# A nanobody against a helix and loop of an NADH:quinone oxidoreductase

The surface covered by the nanobody consisted of a helical face rich in acidic side chains, the polar loop preceding it, and a few hydrophobic residues on nearby strands. It belonged to an FMN-dependent NADH:quinone oxidoreductase from Bacillales. All structures and binding outcomes described here were computed, and none was measured in an assay.

Target sequence: MNILQLMAHPDYNNQKRAANRLADVALETLQEKLNGQGTIEVLNIYDPNNFIPQITADTLNFTNPNEMSAERLKNHEAQYKLIKQWKSADYIYIYMPLHNWNVPAKFKDYLDNILTARETFKYTETGSVGLMSDETTKVTFILTSGSEYDTNYRYVNLDIAPQYMRGVLHMMGINQMKLIRAQGLDIFTNDKEEIMKSAEKELVGYINSQSF

Starting nanobody: QVQLQESGGGLVQAGGSLRLSCAASGRTFSINAMGWFRQAPGKEREFVAAIGWLGRYKKYVDSVKGRFTISRDNSKNTVYLEMNSLKPEDTAVYYCGAIVKRTPTIYLEEEYDYWGQGTQVTVSS

The two are predicted to dock like this:
Amino acid sequence: MNILQLMAHPDYNNQKRAANRLADVALETLQEKLNGQGTIEVLNIYDPNNFIPQITADTLNFTNPNEMSAERLKNHEAQYKLIKQWKSADYIYIYMPLHNWNVPAKFKDYLDNILTARETFKYTETGSVGLMSDETTKVTFILTSGSEYDTNYRYVNLDIAPQYMRGVLHMMGINQMKLIRAQGLDIFTNDKEEIMKSAEKELVGYINSQSF
Amino acid sequence: QVQLQESGGGLVQAGGSLRLSCAASGRTFSINAMGWFRQAPGKEREFVAAIGWLGRYKKYVDSVKGRFTISRDNSKNTVYLEMNSLKPEDTAVYYCGAIVKRTPTIYLEEEYDYWGQGTQVTVSS
């Protein structure tokens, strides 16, 4: 049984960032619950030591690995590693802040690497079919934001990041995504610590409800 | 940029107790776990106990379970090892270590980025 912790806050070493705090709570909760059984992998996509290649003109067409330039081969190998890590995980936990009403840009780069034909989906004559399933892969999306998006009618049309994530997962065949929010963190009348503790309690409760 | 200082070692009779302390200073907000290792004369350093920075996850080597307790005090950036029912085979230099990366394997020596200088624990028969 394999767990993947994907961290996507640009300030990747700062434990006080809401997304990182939730990821740290989840990591220790998972470690305690698993008690040495199975594996947990942590990928911090903004850590410069974790190479996440971007899509470029060189990567758009299939090239035989024996014919790749050194740069293309480096990107191909990094992409393969990311795909393998994603596909081998039974449980995936994704932690990020909302930036400009969507996912952080480098997380989009990550998704571009794992959304690969014949790896996570395939083309058919009538469209695309996912190669993963809810039976093999469970995804939890933990989203932090300064404003409120699912309960404020002024902002519901800006609640794009969860919709985008559900769409991407659907293309892979993953039809159920658990969403956990810590929102309203910058609203002056809100108790930021109470919001964080509530989100932590929800996340811990959800992890403890999982049958690993 | 993390400095670790152990204290609390000493000489004790078998069956006795000691409390080791490891105070962290510097960039302590980057610490994700702290742990204790020990090295007896002529032996390799071995894992004893570790604790996640949040204190939700603790790990012990089997030979010390039920006798040793690891804990932390966030206000002092300090981790403690309470050692009870000490045996002569617990005699070693005890080292405090810190991990500044997020890793699930806080019991592996190679994950540790910073080390203290060690404190001697001697358990007499």
């Amino acid at each position: 049984m394999n767990i993947l912790q994907l961290m996507a806050h640009p300030d990747y070493n700062n434990q006080k960032r809401a997304a990182n705090r939730l990821a740290d709570v989840a990591l220790e909760t998972l470690q305690e619950k698993l008690n040495g059984q199975g594996t947990i992998e942590v990928l911090n996509i903004y850590d410069p030591n974790n190479f996440i290649p971007q899509i470029t003109a060189d990567t758009l067409n299939f090239t035989n690995p024996n014919e790749m330039s050194a740069e293309r081969l480096k990107n191909h190998e990094a992409q393969y590693k990311l795909i393998k890590q994603w596909k081998s995980a039974d449980y995936i936990y994704i932690y990020m802040p909302l930036h400009n009403w969507n996912v952080p840009a480098k997380f989009k780069d990550y998704l571009d690497n794992i959304l690969t034909a014949r790896e996570t989906f395939k083309y058919t004559e009538t469209g695309s079919v996912g190669l993963m399933s809810d039976e093999t892969t469970k995804v939890t999306f933990i989203l932090t934001s300064g404003s409120e998006y699912d309960t404020n009618y002024r902002y519901v049309n800006l609640d794009i990041a969860p919709q985008y994530m559900r769409g991407v997962l659907h293309m892979m065949g993953i039809n159920q995504m658990k969403l956990i929010r810590a929102q309203g963190l910058d609203i002056f009348t809100n108790d930021k610590e109470e919001i964080m503790k509530s989100a932590e309690k929800e996340l811990v409760g959800y992890i403890n409800s999982q049958s690993f | 940029q993390v400095q670790l200082q152990e204290s609390g070692g000493g000489l004790v009779q078998a069956g006795g107790s000691l409390r080791l302390s490891c105070a962290a200073s510097g960039r302590t907000f980057s610490i994700n776990a702290m742990g204790w290792f020990r090295q007896a004369p002529g032996k390799e350093r071995e894992f004893v106990a570790a604790i996640g920075w949040l204190g939700r996850y603790k790990k012990y080597v089997d030979s010390v379970k039920g006798r040793f307790t690891i804990s932390r005090d966030n206000s002092k950036n300090t981790v403690y090892l309470e050692m009870n029912s000490l045996k002569p085979e617990d005699t070693a230099v005890y080292y405090c270590g810190a991990i500044v990366k997020r890793t699930p394997t806080i019991y592996l020596e190679e994950e540790y980025d910073y080390w203290g200088q060690g404190t001697q624990v001697t358990v007499s028969s």

Residues were numbered sequentially along each chain, without an antibody numbering scheme. In the starting model, the binder's CDR1 hydrogen-bonded to target Q15 through N32 and the backbones of F29 and I31. In CDR2, the backbone from W53 to Y57 formed hydrogen bonds to target E28. From CDR3, R102 reached target M7, Y12 and D24, while P104 met target Q31 and I40. Each mutant was made from the best binder so far, termed the incumbent, and compared with it.

## The CDR2 loop and the acidic helix

For I31→L/R56→P, the verdict was likely much worse binding. Binder R56 had packed against target V25 and E28 and made a backbone hydrogen bond to E28, while the I31 backbone had bonded to target Q15. Proline lacks an amide hydrogen and could have disrupted the bonding around E28. However, the mutant had no reliable pose, and the two mutations could not be assessed separately.

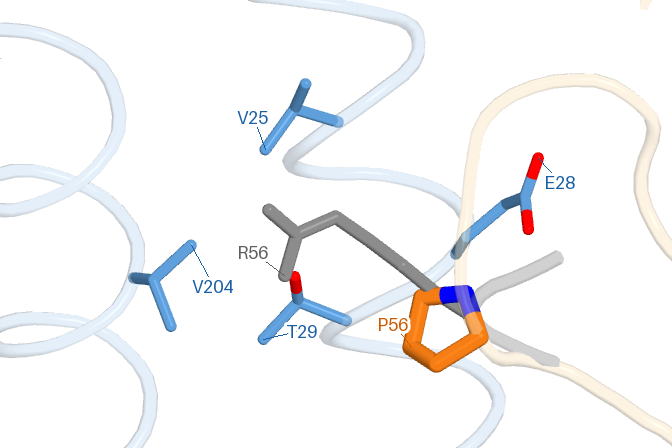
R56→P overlaid on the earlier design's pose near target V25, E28, T29 and V204, with the old side chain gray, the new one orange and target residues blue. Throughout, dashed lines are the polar contacts of just the one model drawn; a bond that most other predictions lack is treated as absent in the text.

When L54→I/Y57→H was modelled, the complex was stabilized, and this mutant became the incumbent. Binder I54 retained the leucine's contacts with target D24, V25 and E28. H57 preserved the tyrosine's packing on target E28, Q31 and E32 and added a hydrogen bond to E32, a natural partner for an imidazole NH. Elsewhere, binder W53 gained a hydrogen bond to target D24, and F29 gained packing on target N14 and a backbone-to-backbone bond with Q15, although binder N32 lost its bond to Q15. Both mutations were carried forward, their individual shares unresolved by this comparison.

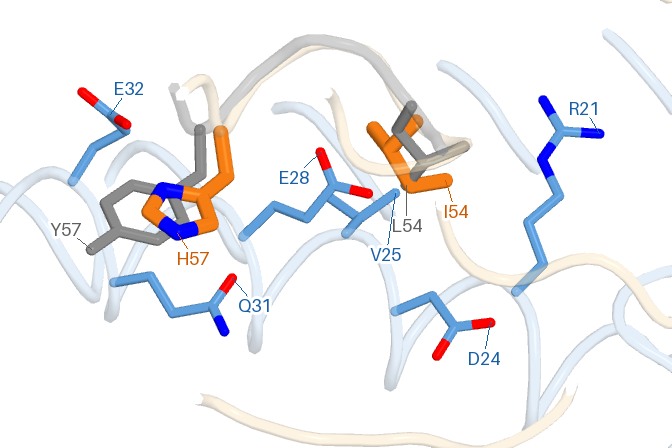
L54→I/Y57→H beside target R21, D24, V25, E28, Q31 and E32.

Carrying G52→R/I54→L, the nanobody was probably a weaker binder than the incumbent. Where glycine had only grazed target E28, R52 lay against L27 and E28 and hydrogen-bonded to Q31, and binder N32 also gained a bond to target D24. These additions apparently did not offset the losses: the backbone pairing of binder F29 with target Q15, the W53 backbone bond to target E28, and the R56 contact with target V204.

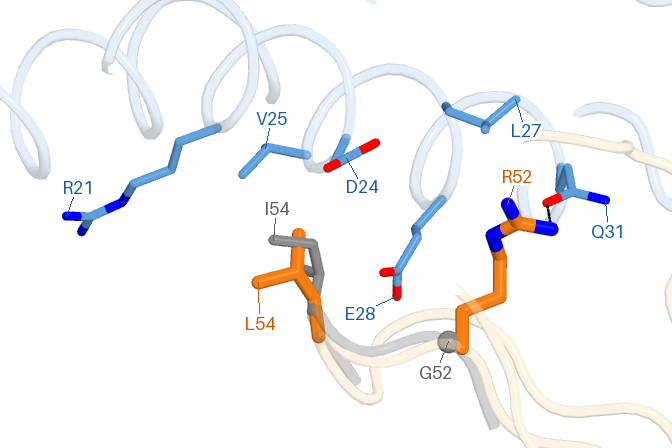
G52→R/I54→L with target R21, D24, V25, L27, E28 and Q31.

I54→G/H57→F amounted to a large downgrade in predicted binding. No dependable pose emerged, so any explanation rested on the incumbent's contacts. Glycine removed the side chain that had covered target D24, V25 and E28, and phenylalanine could not supply the histidine's hydrogen bond to target E32. Either loss might have mattered.

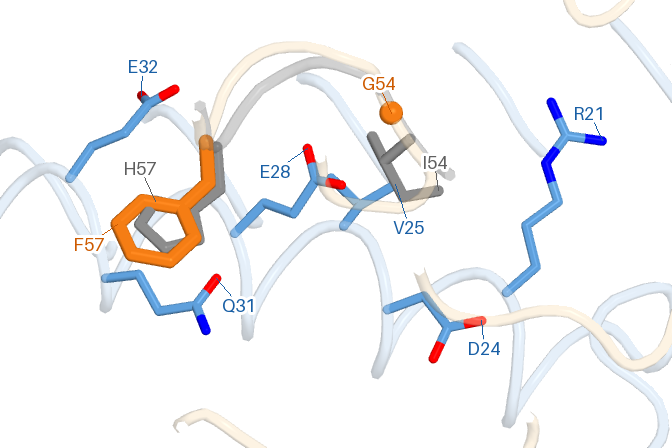
I54→G/H57→F near target D24, V25, E28, Q31 and E32.

With W53→E/T103→S applied, predicted binding fell steeply. Binder W53 had rested on target Q15, R21 and D24, whereas T103 had scarcely reached target Q31. The mutant could not be placed with confidence. Replacing a broad ring with a carboxylate beside target D24 and E28 plausibly cost packing and introduced repulsion, though a contribution from serine was not excluded.

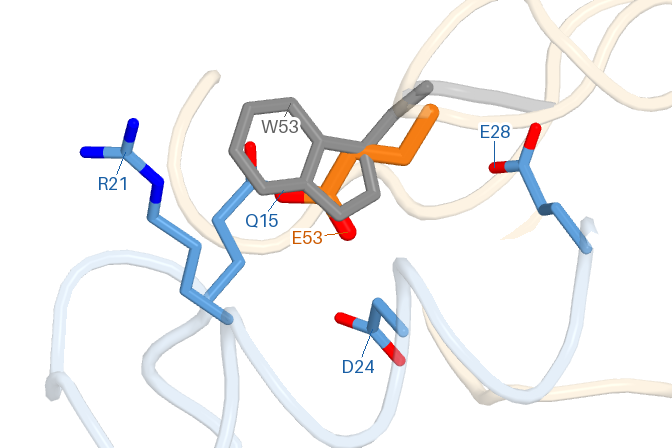
W53→E overlaid on the earlier design's pose, with target Q15, R21, D24 and E28.

## Contacts around target D24 and Q15

In brief, T28→S/R102→V was likely to bind much less well. Binder R102 had spanned target M7 and V42, hydrogen-bonded to the Y12 backbone and formed a salt bridge with D24. Valine offered neither the reach nor the charge for this arrangement. Binder T28 had only brushed target Q15, making the arginine the likelier cause, but the mutant yielded no trustworthy structure.

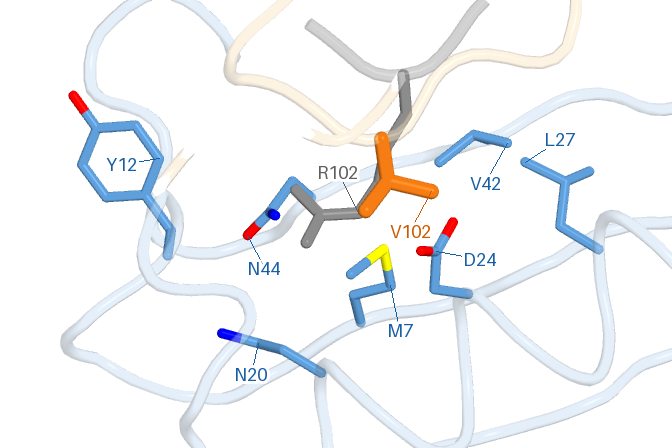
R102→V among target M7, Y12, N20, D24, L27, V42 and N44.

Modelled alone, the reversion I54→L strongly destabilized the complex. Leucine still contacted target D24, V25 and E28, and binder R56 gained packing on V25. However, binder F29 lost its backbone bonds with target Q15, and W53 lost its bond to target D24. This isolated a preference for isoleucine in the presence of H57, perhaps because its β-branched shape seated CDR2 in a way that supported those other contacts.

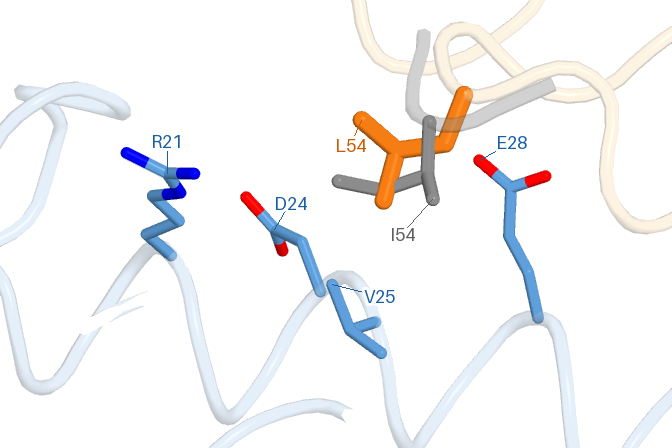
I54→L against target R21, D24, V25 and E28.

Bearing I31→Q, the nanobody was probably a far weaker binder than the incumbent. Binder I31 had bonded to target Q15 through its backbone, which glutamine could in principle also have done, so the contacts did not explain the result. The pose became uncertain, possibly because the hydrophobic side chain had helped to shape CDR1.

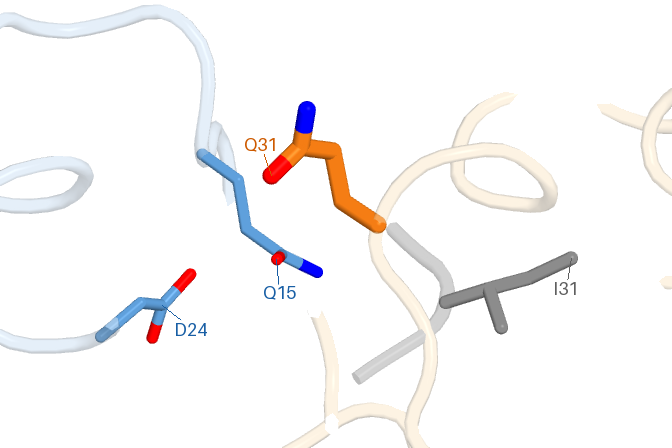
I31→Q near target Q15 and D24.

G52→R on its own represented a severe downgrade in computed binding. A glycine at the margin of target E28 gave way to a long, charged residue, and no convincing pose was found. Simple lack of room was an insufficient explanation, because arginine had been accommodated alongside I54→L with a smaller penalty. The effects of binder positions 52 and 54 appeared to be interdependent.

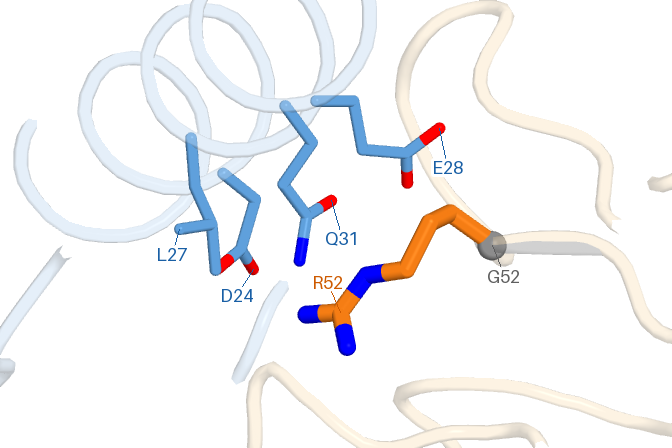
G52→R overlaid on the earlier design's pose, with target D24, L27, E28 and Q31.

Once I54→T/R102→P was introduced, expected binding dropped sharply. Threonine retained β-branching but brought a hydroxyl to a position that had packed against target V25 and its neighbours. Proline could reproduce neither the arginine's salt bridge to target D24 nor its bond to Y12. With two contact sites altered and the pose unresolved, the loss could not be apportioned.

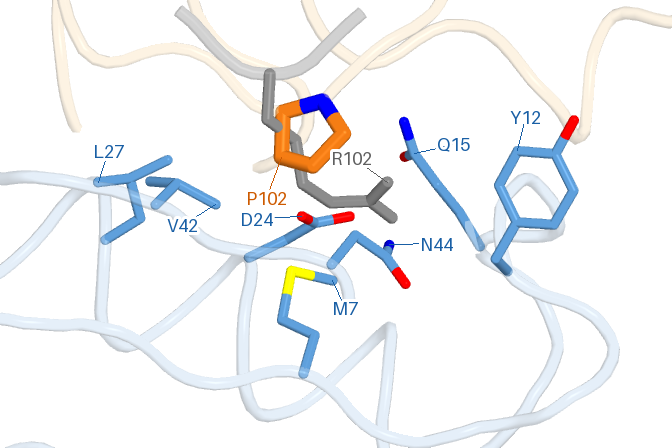
R102→P with target M7, Y12, Q15, D24, L27, V42 and N44.

The prediction for W53→N was much poorer binding. Asparagine maintained both the hydrogen bond to target D24 and the backbone bond to E28, but the indole's packing on Q15, R21 and D24 disappeared. Binder F29 also lost its backbone pairing with target Q15. Hydrogen bonding thus seemed insufficient at position 53 without a large ring bridging the target's loop and helix.

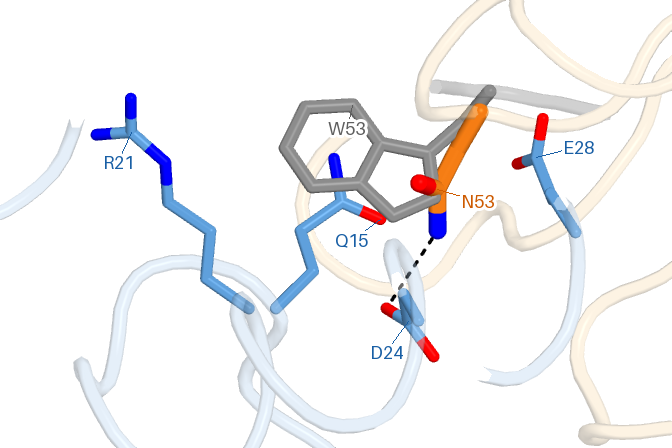
W53→N beside target Q15, R21, D24 and E28.

## The rim near target N13

When G52→P/V100→Q was modelled, the complex was greatly destabilized. Binder G52 and V100 had made only glancing contact with target E28 and N13, respectively, so lost contacts explained little. Proline might have restricted the backbone leading into the CDR2 turn, but there was no secure pose in which to examine this or the glutamine's effect.

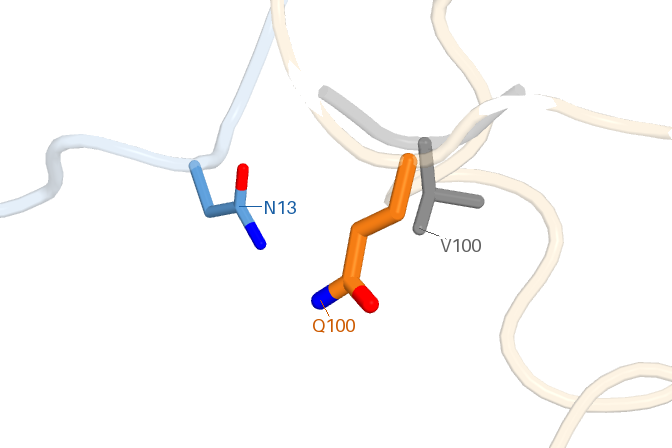
V100→Q near target N13.

Carrying V100→D/R102→I, the nanobody probably bound far more weakly than the incumbent. Isoleucine might have suited target M7 and V42, but it could not replace the arginine's polar bonds to Y12 and D24. Together with the aspartate near target N13, it also made CDR3 more negative opposite an acidic surface. Both explanations remained tentative, as the binding geometry was poorly defined.

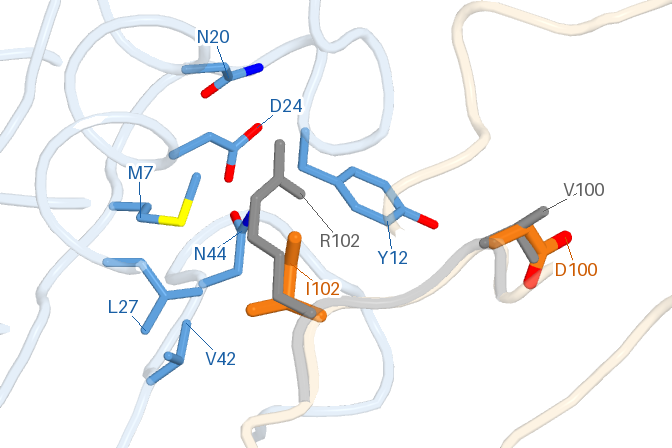
V100→D/R102→I overlaid on the earlier design's pose, with target M7, Y12, D24, L27 and V42.

S30→T was an upgrade to predicted binding and was carried forward in a new incumbent. Serine had merely skimmed target N13 and Q15, whereas threonine packed against N13, and the backbone of binder T28 gained a hydrogen bond to target Q15. The extra methyl group presumably improved the fit against this polar loop without sacrificing the hydroxyl.

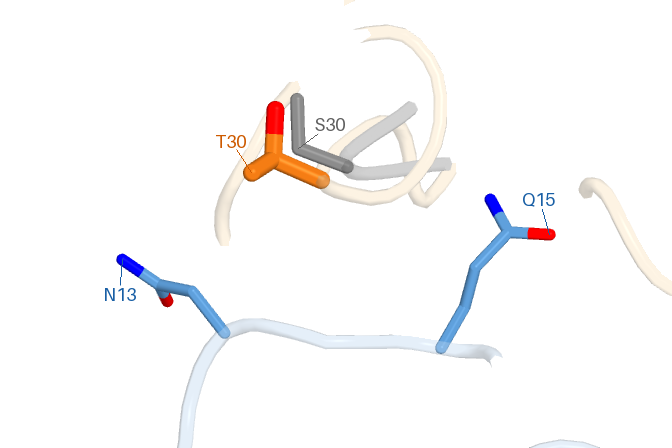
S30→T beside target N13 and Q15.

## CDR3 between the helix and the strands

On applying R102→K/P104→L, modelled binding declined steeply. In the incumbent, R102 lay across target M7, L27 and V42 while bonding to Y12 and D24, and P104 lightly touched target Q31 and I40. Lysine kept the charge but lacked the planar guanidinium and its spread of donors, and leucine removed proline's backbone constraint. Either could have accounted for the absence of a reliable pose.

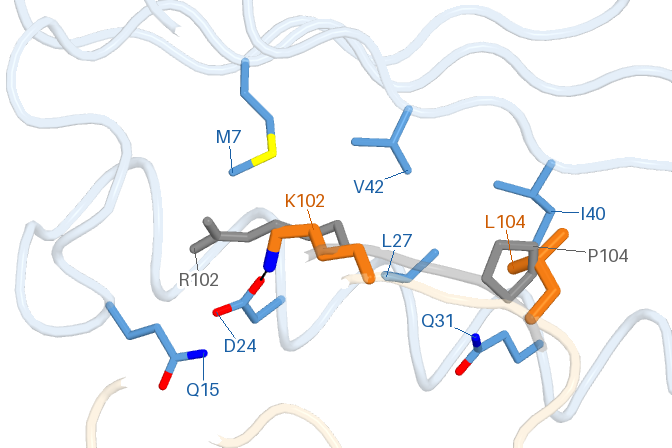
R102→K/P104→L among target M7, Q15, D24, L27, Q31, I40 and V42.

For V100→I, the likely outcome was essentially unchanged binding, and the incumbent was retained. Valine had been marginally in contact with target N13, and isoleucine made no persistent contact with the target. A conservative exchange at such a peripheral position apparently had little to gain or lose.

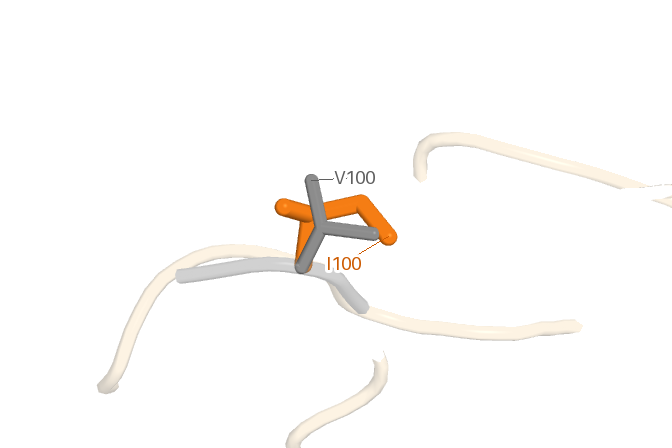
V100→I, with no target residue close enough to be drawn.

In the model of N32→M/R102→Q, the complex was destabilized. Binder Q102 packed on target M7, A23, L27 and V42 and hydrogen-bonded to Q5, D24 and the A23 backbone, but the salt bridge and the Y12 bond were gone. M32 only grazed target Q15 and D24. Although binder P104 gained packing on target I40, W53 lost its packing on target R21 and D24 and its bond to D24, suggesting that the disturbance extended into CDR2.

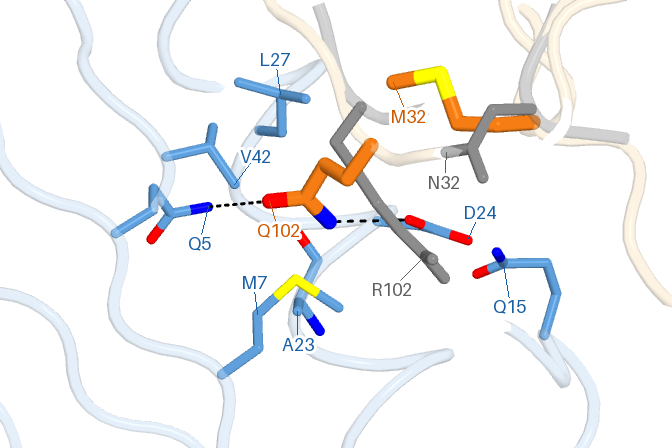
N32→M/R102→Q with target Q5, M7, Q15, A23, D24, L27 and V42.

With R102→H alone, the nanobody was probably a much weaker binder than the incumbent. Histidine occupied the same hydrophobic patch and hydrogen-bonded to target D24, but made neither the salt bridge nor the Y12 bond. Binder W53 again lost its hold on target R21 and D24. New contacts from binder N32, R56 and P104 to target D24, E32 and I40, respectively, did not compensate. Arginine therefore seemed both to anchor CDR3 and to help seat the tryptophan.

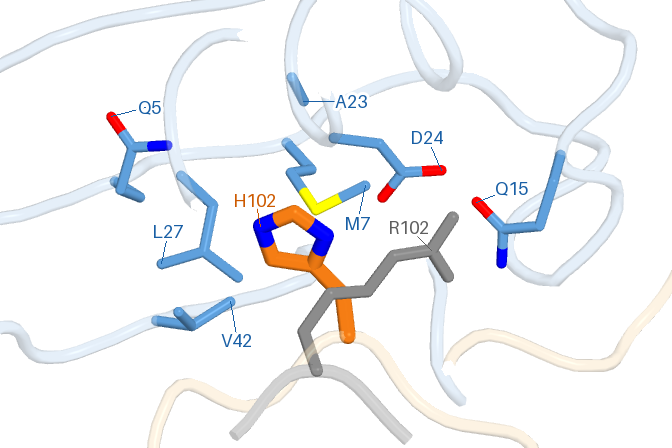
R102→H among target Q5, M7, Q15, A23, D24, L27 and V42.

## The interface as a whole

The best design overall carried S30→T/L54→I/Y57→H. Its interface was modelled with confidence, and its predicted binding was far better than that of the starting nanobody.

Final sequence: QVQLQESGGGLVQAGGSLRLSCAASGRTFTINAMGWFRQAPGKEREFVAAIGWIGRHKKYVDSVKGRFTISRDNSKNTVYLEMNSLKPEDTAVYYCGAIVKRTPTIYLEEEYDYWGQGTQVTVSS

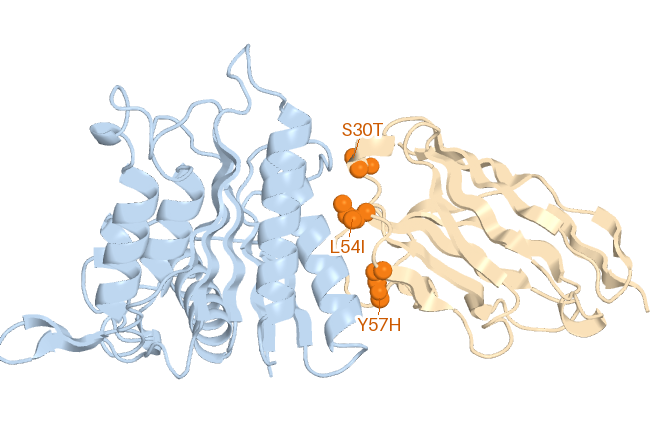
The whole final complex, with the target pale blue, the binder pale orange and the side chains of S30→T/L54→I/Y57→H as orange spheres.

Along the target helix, the predictions favored a CDR2 whose backbone at positions 53 to 57 bonded to target E28, with the K58 backbone reaching target E32. The preferred side chains were a broad, hydrogen-bonding tryptophan at 53 and a hydrophobic, β-branched isoleucine at 54, with glycine retained at 52. Histidine at 57 supplied a bond to target E32, although no independent benefit was established for it. Against the target's polar loop, the models favored CDR1 backbone bonds to Q15, supported by binder F29 on target N14 and K16, a threonine at 30 on target N13, and isoleucine retained at 31. In CDR3 they favored arginine at 102, which combined packing on target M7, L27 and V42 with a bond to the Y12 backbone and a salt bridge to D24.

The predictions argued against replacing R102, shrinking W53, returning position 54 to leucine, enlarging G52 or placing glutamine at 31. Introduced prolines and acidic residues also fared poorly, though only ever in double mutants. Additional contacts were no guarantee of better predicted binding, and the favored designs were those that kept target Q15, D24 and E28 fully engaged together.